The target is the putative HNH nuclease YajD.

Target sequence: MPIFIQRAQYLRGELMPIYKRCSRCGKRIQTGSRCPCQKERHREYDRYSRDNKSKKFYDSAEWQRIRENVLDMDQYIDVYMYMTEGVVIRADTVHHVIPLRDDWNKRNDPDNLMSLNHDTHSKIEQIYKTDKGKIQIELQKMLNEYRELVRQGAV

Starting minibinder: EETEEERLRRAARRAIRRLRRYFRDTGKDKGDITFARAVARIFVRQFGGFPEIAREFKEEIRELLAR

The two are predicted to dock like this:
Amino acid sequence: MPIFIQRAQYLRGELMPIYKRCSRCGKRIQTGSRCPCQKERHREYDRYSRDNKSKKFYDSAEWQRIRENVLDMDQYIDVYMYMTEGVVIRADTVHHVIPLRDDWNKRNDPDNLMSLNHDTHSKIEQIYKTDKGKIQIELQKMLNEYRELVRQGAV
Amino acid sequence: EETEEERLRRAARRAIRRLRRYFRDTGKDKGDITFARAVARIFVRQFGGFPEIAREFKEEIRELLAR
């Protein structure tokens, strides 16, 4: 079966609505849009919360460079959908398999960073709420296998 | 009944139409180009045994990316 097909079919959806997570409030926003909560509070919350540390990280030039490198490494393909369903969907976000809160030292480690489409990322985050340990193991194995396929020229 | 060759050729045409429409609607940033090249590699692997389909598909992708 062709891997890229109109059935993956995210013809408009997967290719048009791109979201990112607001580091301050945690909700999805369209790429290129500013989250209202970030604008209105300006810098007040940044001084007093753990969300300030995460916001500073996600806003950093270092993170943006690492994010772009990981997307390139994964060929801008949603690793989860490719490995689980054989569906080729454009990736637009980078997921921390081990979250920042759980291990800050892995924040820029490519082995902890997985390219996903934003819809896939939302689905996976729901699973993290109920079965975090199992999903982390599955994602790490999946990521390792995908990158081996890329190294072999299969992707 | 459709042959394997006919099925693959139809899939290749569909993929090209989808990519062409995608680039018409969104433009060609670096990520889009990287993704399209990866799509091309994945599809070419599906054309084993049908080198004419693979050649035609690669040429269509090259033309699409050159614009």

All structures and binding outcomes here are computed predictions, with no measurements behind them.

The first design changes binder Leu19 to Val and Tyr22 to Trp, both in helix 1. Leu19 has no steady target contact, and Tyr22 just grazes target Arg90. Predicted affinity is lower. The larger Trp22 still only brushes Arg90, Val19 gains no contact, and the binder shifts on the target. The contacts give no clear cause, and the starting sequence remains the parent.

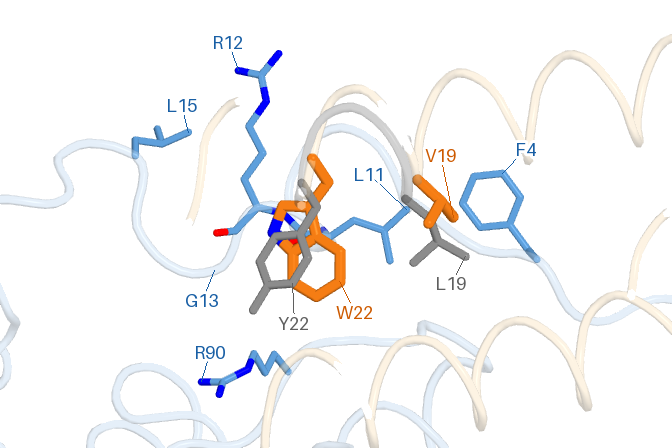
Tyr22 to Trp and Leu19 to Val, with old side chains in gray, new ones in orange, and target residues including Phe4, Leu15 and Arg90 in blue. Throughout, dashed lines are the polar contacts of just the one model drawn; only those that persist from model to model count as bonds in the text.

Next, binder Arg7 to Val is paired with Ala38 to Val. Arg7 lies outside the interface in helix 1, while Ala38, in helix 2, rests against target Gln75 and Ile77. The pair lowers predicted affinity. Val38 meets the same residues, but the binder moves and its Ile42 loses target Val155. A branched side chain may be too bulky here, though the change at position 7 could also contribute.

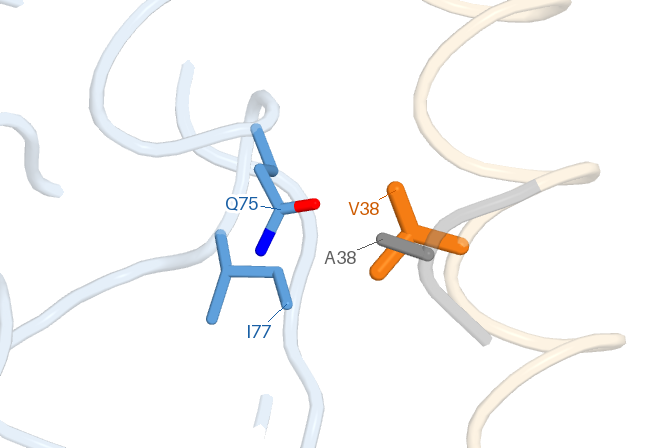
Ala38 to Val beside target Gln75 and Ile77.

Gly31 to Lys and Arg41 to His both alter binder helix 2. Gly31 lightly touches target Tyr76 and Arg90; Arg41 hydrogen-bonds to target Gln75 and the backbone of Val155, against which it also packs. Predicted affinity comes out lower than the parent's. Lys31 leans on Tyr76 and Arg90, bringing like charges together, and His41 trades the old hydrogen bonds for one to the target's Gly153 backbone. In the shifted pose, binder Asp29 loses its salt bridge to Arg90 and binder Ala38 loses target Ile77. Charge repulsion and histidine's shorter reach are both plausible causes.

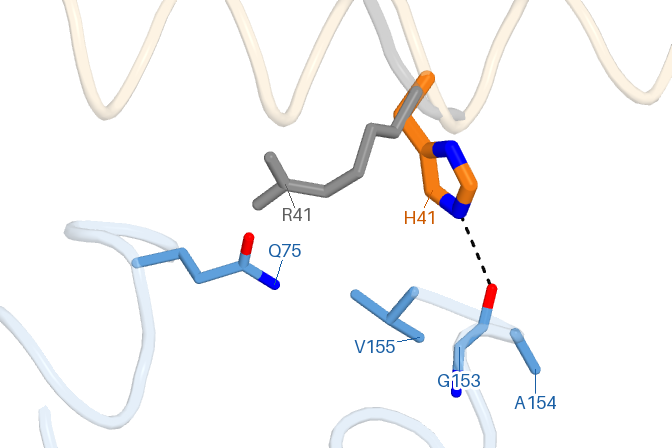
Arg41 to His with target Gln75, Gly153, Ala154 and Val155.

Another helix 2 design combines Phe35 to Tyr with Arg45 to Trp. Phe35 sits among target Tyr76, Ile77, Val88, Ile89 and Arg90, while Arg45 touches target Ala154 and hydrogen-bonds to its backbone. Predicted affinity is far lower. No reliable binding pose emerges, so there are no new contacts to read, and this design alone cannot say which substitution is responsible.

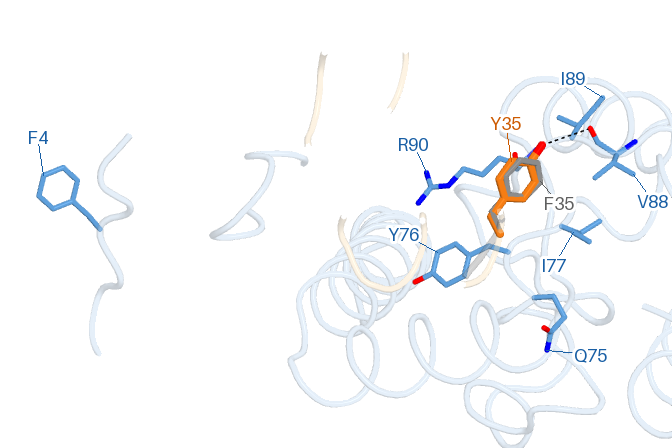
Phe35 to Tyr among target residues including Tyr76, Ile77, Val88 and Arg90.

Binder Asp29 to Glu comes with Phe43 to Ser. Asp29, in the loop before helix 2, forms a salt bridge with target Arg90; Phe43, within that helix, has no steady target partner. The result is lower predicted affinity. The pose changes, and neither new residue holds a target contact. Glutamate keeps the charge but perhaps misplaces it, and replacing a large aromatic with serine may loosen the binder's own packing.

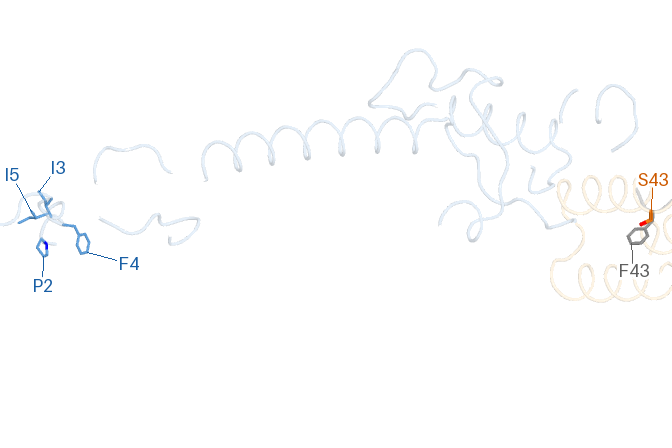
Phe43 to Ser, drawn with target Pro2, Ile3, Phe4 and Ile5.

Still on the starting sequence, the next substitutions are Asp25 to Gly and Ala38 to Gly. Asp25, in helix 1, makes no lasting target contact, whereas Ala38 touches target Gln75 and Ile77. Predicted affinity falls sharply. The binder shifts, and Gly38 retains only a faint contact with Ile77. Losing alanine's methyl group probably costs packing, and glycine's flexibility may destabilize either helix.

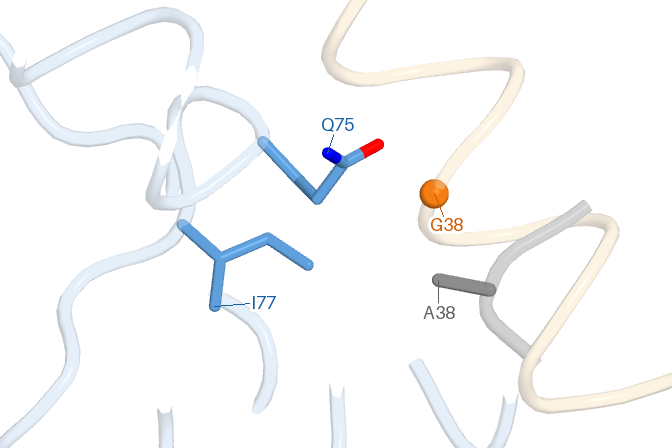
Ala38 to Gly next to target Gln75 and Ile77.

Early in binder helix 2, Asp32 to Thr is combined with Thr34 to Val. Asp32 forms a salt bridge with target Arg90, and Thr34 lies against target Gln75 and Tyr76. Predicted affinity is higher, and this design becomes the parent sequence. Thr32 hydrogen-bonds to Arg90 and Val34 keeps the old neighbors, while the pose shifts and binder Asp29 loses its salt bridge. Valine is shaped like threonine with a methyl replacing the hydroxyl, which may suit the Tyr76 ring better, but neither substitution is tested alone.

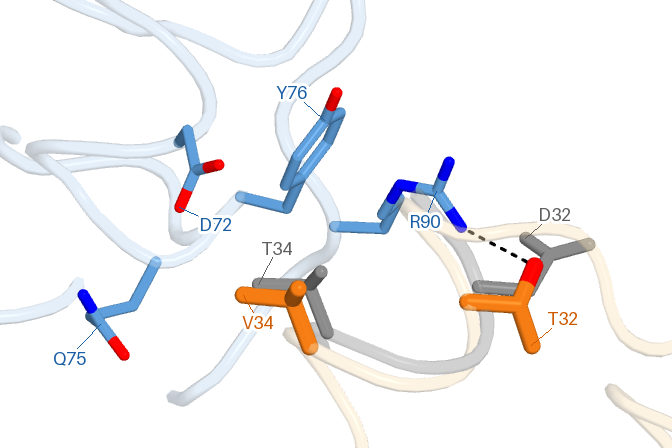
Thr34 to Val and Asp32 to Thr with target Asp72, Gln75, Tyr76 and Arg90.

On this parent, Phe35 to Ile is joined by Ala38 to Ile. Phe35 contacts the target loops carrying Tyr76, Ile77 and Val88 through Arg90, and Ala38 meets target Gln75 and Ile77. This design has much lower predicted affinity. Ile35 fails to reach target Ile89. Ile38 picks up target Val155, but binder Ile42 loses both that residue and target Tyr82. Binder Asp29 regains Arg90, while binder Tyr22 loses the hydrogen bond it makes to Arg90 in the parent. Isoleucine likely covers too little surface at 35, takes too much room at 38, or both.

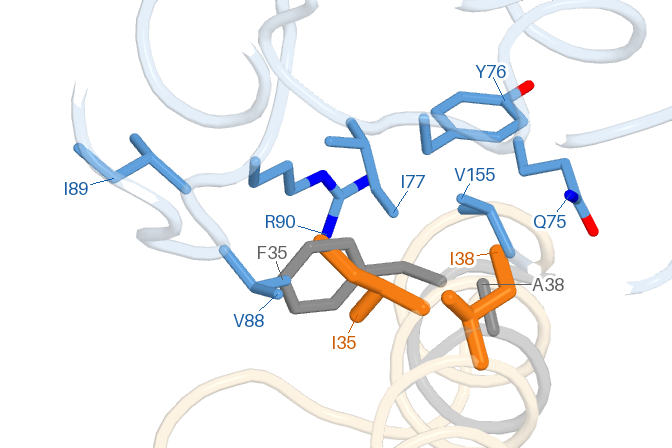
Phe35 to Ile and Ala38 to Ile amid target residues including Ile77, Val88, Ile89 and Val155.

Binder Gly31 to Val is tried with Arg41 to Glu. Gly31 skims target Tyr76 and Arg90, and Arg41 hydrogen-bonds to target Gln75 and the Val155 backbone. Predicted affinity drops far below the parent's, and the binder cannot be placed with confidence. Glutamate cannot donate hydrogen bonds as arginine does, and valine may crowd a spot where glycine allows close approach.

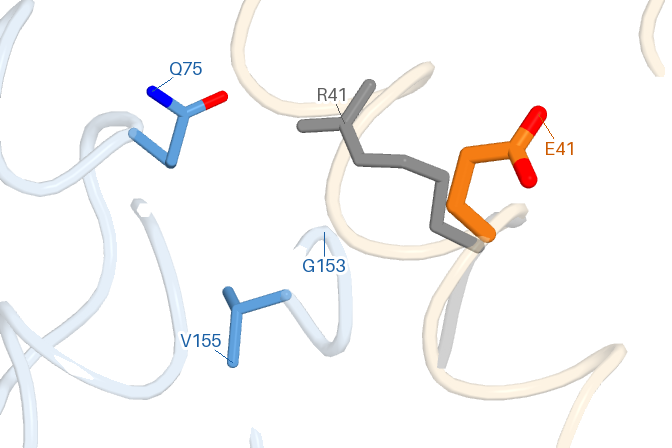
Arg41 to Glu laid onto the parent's pose, with target Gln75, Gly153 and Val155.

Gly31 to Ala and Ala38 to Val each add a little bulk to the binder, the former at a glancing contact with target Tyr76 and Arg90, the latter against target Gln75 and Ile77. Together they give far lower predicted affinity and no dependable pose. Val38 has now accompanied a loss in different pairings, which suggests limited room there, although Ala31 may share the blame.

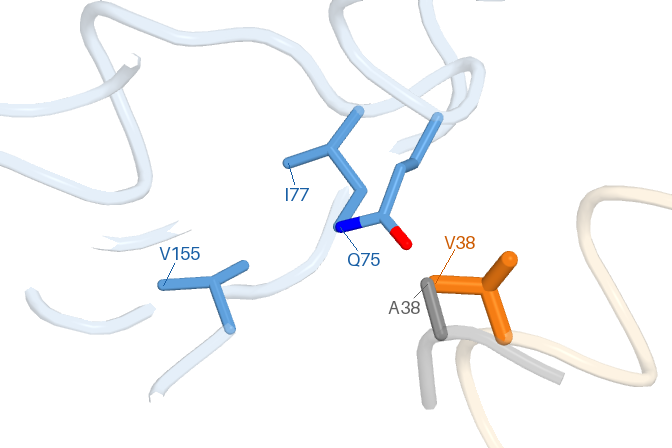
Ala38 to Val near target Gln75, Ile77 and Val155.

The next design makes Lys30 to Arg and Phe35 to Tyr in binder helix 2. Lys30 forms a salt bridge with target Asp72, and Phe35 lies against target Tyr76, Ile77 and Val88 through Arg90. Predicted affinity rises, so both substitutions enter the parent sequence. Arg30 keeps the salt bridge, while Tyr35 gives up Ile77 and hydrogen-bonds to the Val88 backbone. Elsewhere on the binder, Phe43 now touches Val88, Thr32 packs against Arg90, Tyr22 moves its hydrogen bond to the Arg90 backbone, and Arg41 loses target Val155.

The new hydroxyl may anchor the ring by satisfying an exposed backbone group, though Arg30 could contribute too. Since Tyr35 is accommodated here, Trp45 becomes the likelier cause of the earlier loss, albeit on a different parent.

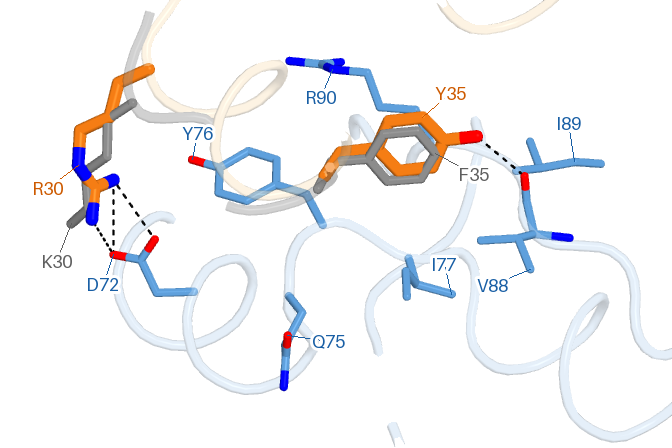
Phe35 to Tyr and Lys30 to Arg with target residues including Asp72, Tyr76, Val88 and Arg90.

Binder Thr32 to Asn is then paired with Tyr35 to Phe. Thr32 both packs against and hydrogen-bonds to target Arg90, and Tyr35 bonds to the target's Val88 backbone. Predicted affinity is much lower. Asn32 keeps the hydrogen bond without the packing, and Phe35 regains target Ile77 but loses the backbone bond. Binder Tyr22, Arg41 and Phe43 revert to their earlier contacts even though Arg30 remains. That supports a role for the tyrosine hydroxyl, but Asn32 may account for part of the drop.

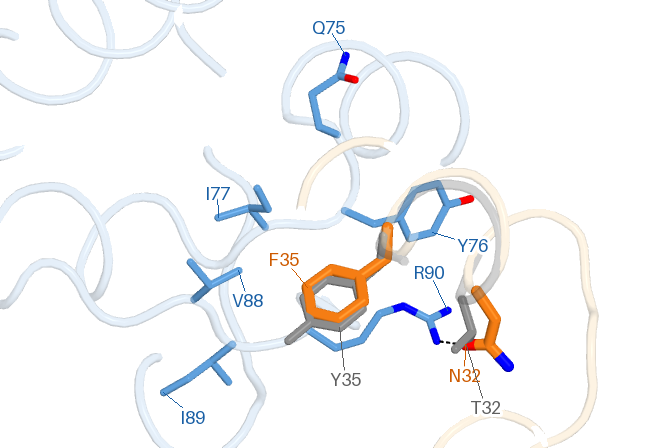
Tyr35 to Phe and Thr32 to Asn beside target residues including Ile77, Val88 and Arg90.

Asp29 to Gly and Ile42 to Gln change the binder's loop and helix 2. In the current parent, Asp29 again forms its salt bridge with target Arg90, and Ile42 nestles against target Tyr82, Val88 and Val155. A large fall in predicted affinity follows, with no well-defined pose. Removing the charge and putting a polar amide into a hydrophobic patch could each be costly.

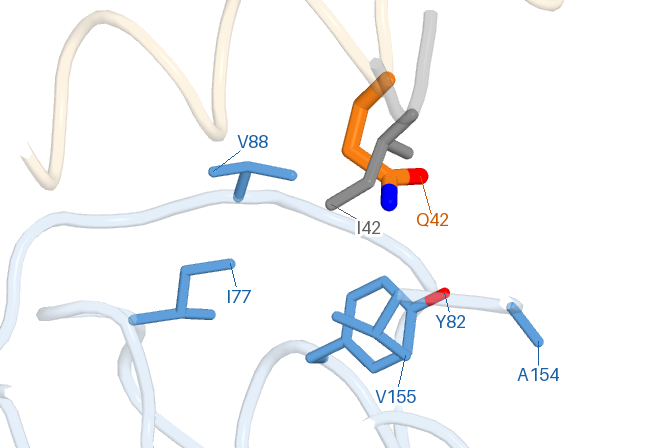
Ile42 to Gln among target Ile77, Tyr82, Val88, Ala154 and Val155.

Binder Gly31 to Leu comes next, with Arg45 to Tyr. Gly31 only brushes target Tyr76, while Arg45 hydrogen-bonds to the backbone of target Gly153 and Ala154 and rests on the latter. Predicted affinity is far lower, and the binder's position is uncertain. Tyrosine probably cannot reproduce arginine's hold on the backbone near the target's C-terminus, and leucine may be too large for position 31.

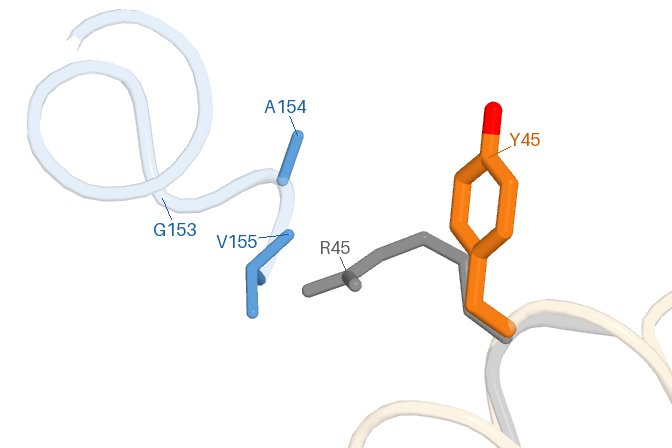
Arg45 to Tyr laid onto the parent's pose, with target Gly153, Ala154 and Val155.

Another design takes binder Tyr35 to Lys and Arg41 to His. Tyr35 contacts target Tyr76 and Val88 through Arg90, and Arg41 hydrogen-bonds to target Gln75. These substitutions lower predicted affinity greatly and leave no trustworthy pose. Lysine would remove the ring and its hydroxyl while placing positive charge near Arg90, and histidine may again fall short of Gln75.

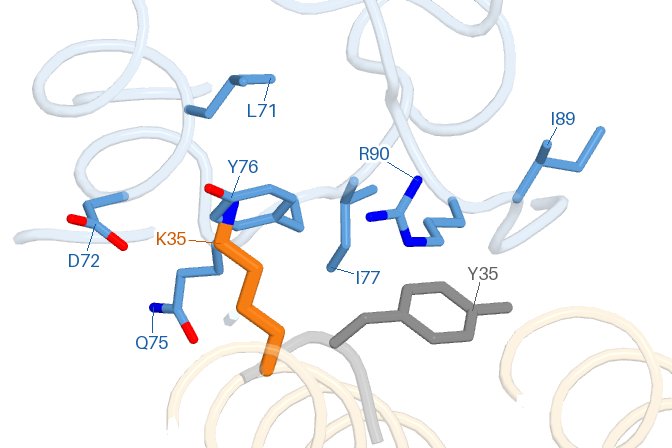
Tyr35 to Lys laid onto the parent's pose, with target residues including Tyr76, Ile77, Ile89 and Arg90.

Asp29 to Leu and Arg45 to Leu replace binder residues that engage target Arg90 and the backbone of target Gly153 and Ala154, respectively. Predicted affinity lands far below the parent's, without a convincing bound arrangement. Leucine's side chain offers neither a salt bridge nor hydrogen bonds, so the likely cost is polar anchoring at either end of helix 2.

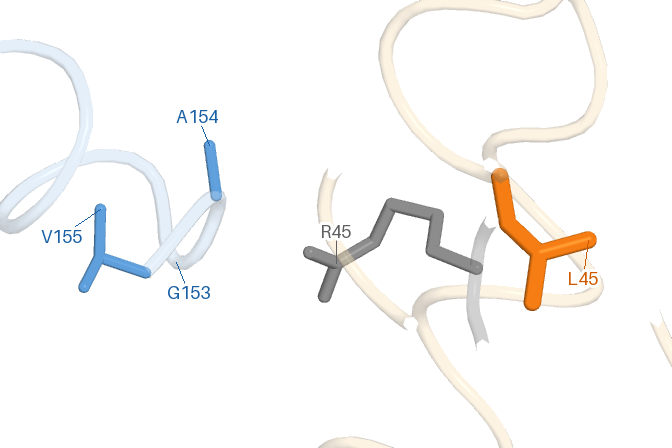
Arg45 to Leu alongside target Gly153, Ala154 and Val155.

Ala40 to Lys, in binder helix 2, is combined with Arg62 to Glu, in helix 3. Neither original residue has a steady target contact. Predicted affinity is higher, and both substitutions are kept. Lys40 and Glu62 also stay out of the interface, so target contacts do not explain the gain. A more favorable charge pattern within the binder is one possibility.

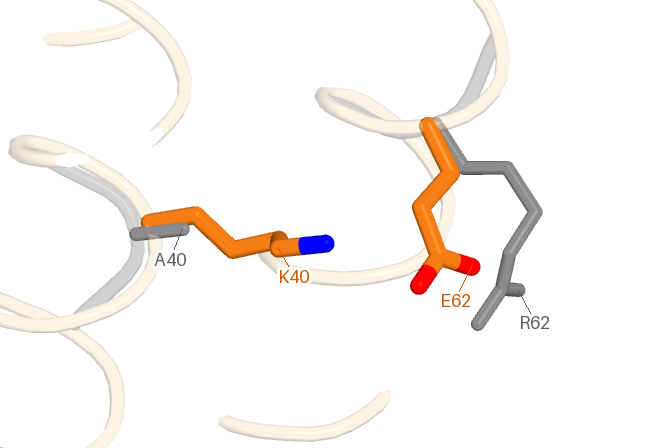
Ala40 to Lys and Arg62 to Glu, with no target residue near enough to be drawn.

That design is the best overall, with far higher predicted affinity than the start and a confidently modelled interface. It carries Lys30 to Arg, Asp32 to Thr, Thr34 to Val, Phe35 to Tyr, Ala40 to Lys and Arg62 to Glu.

Final sequence: EETEEERLRRAARRAIRRLRRYFRDTGKDRGTIVYARAVKRIFVRQFGGFPEIAREFKEEIEELLAR

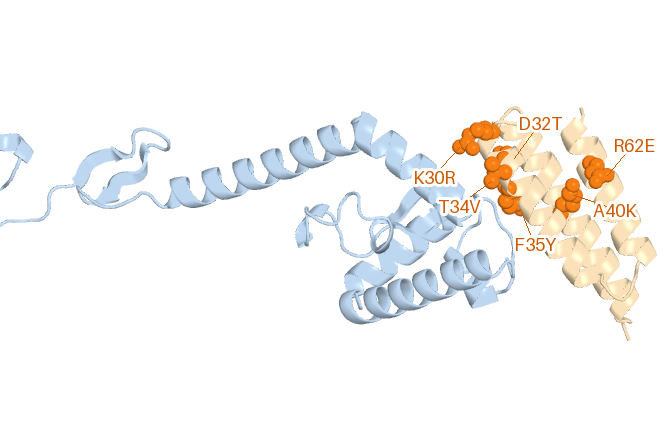
The whole final complex, with the target in pale blue, the binder in pale orange, and side chains that differ from the start as orange spheres.

The predictions favor a binder that lays one helix across YajD's loops, with a hydrophobic middle and polar ends. At the center, binder position 35 suits an aromatic ring, preferably Tyr, which packs against target Tyr76 and Val88 through Arg90 and bonds to the Val88 backbone. Around it, binder Val34 covers target Gln75 and Tyr76, a small Ala38 fits against Gln75, and binder Ile42 and Phe43 meet target Val88, with Ile42 also reaching Val155.

At one end, the favored binder pairs Arg30 with target Glu68 and Asp72, and surrounds target Arg90 with its own Asp29, Thr32 and Tyr22, while binder Arg18 leans on target Ile89. Toward the other end, long hydrogen-bond donors are preferred: binder Arg41 for target Gln75, and binder Arg45 for the backbone of target Gly153 and Ala154.

Because the substitutions come in pairs, the cautions are inferences. On the binder, the predictions argue against enlarging Gly31, making Ala38 larger or smaller, removing the ring at 35, making Ile42 polar, or replacing Asp29, Arg41 or Arg45.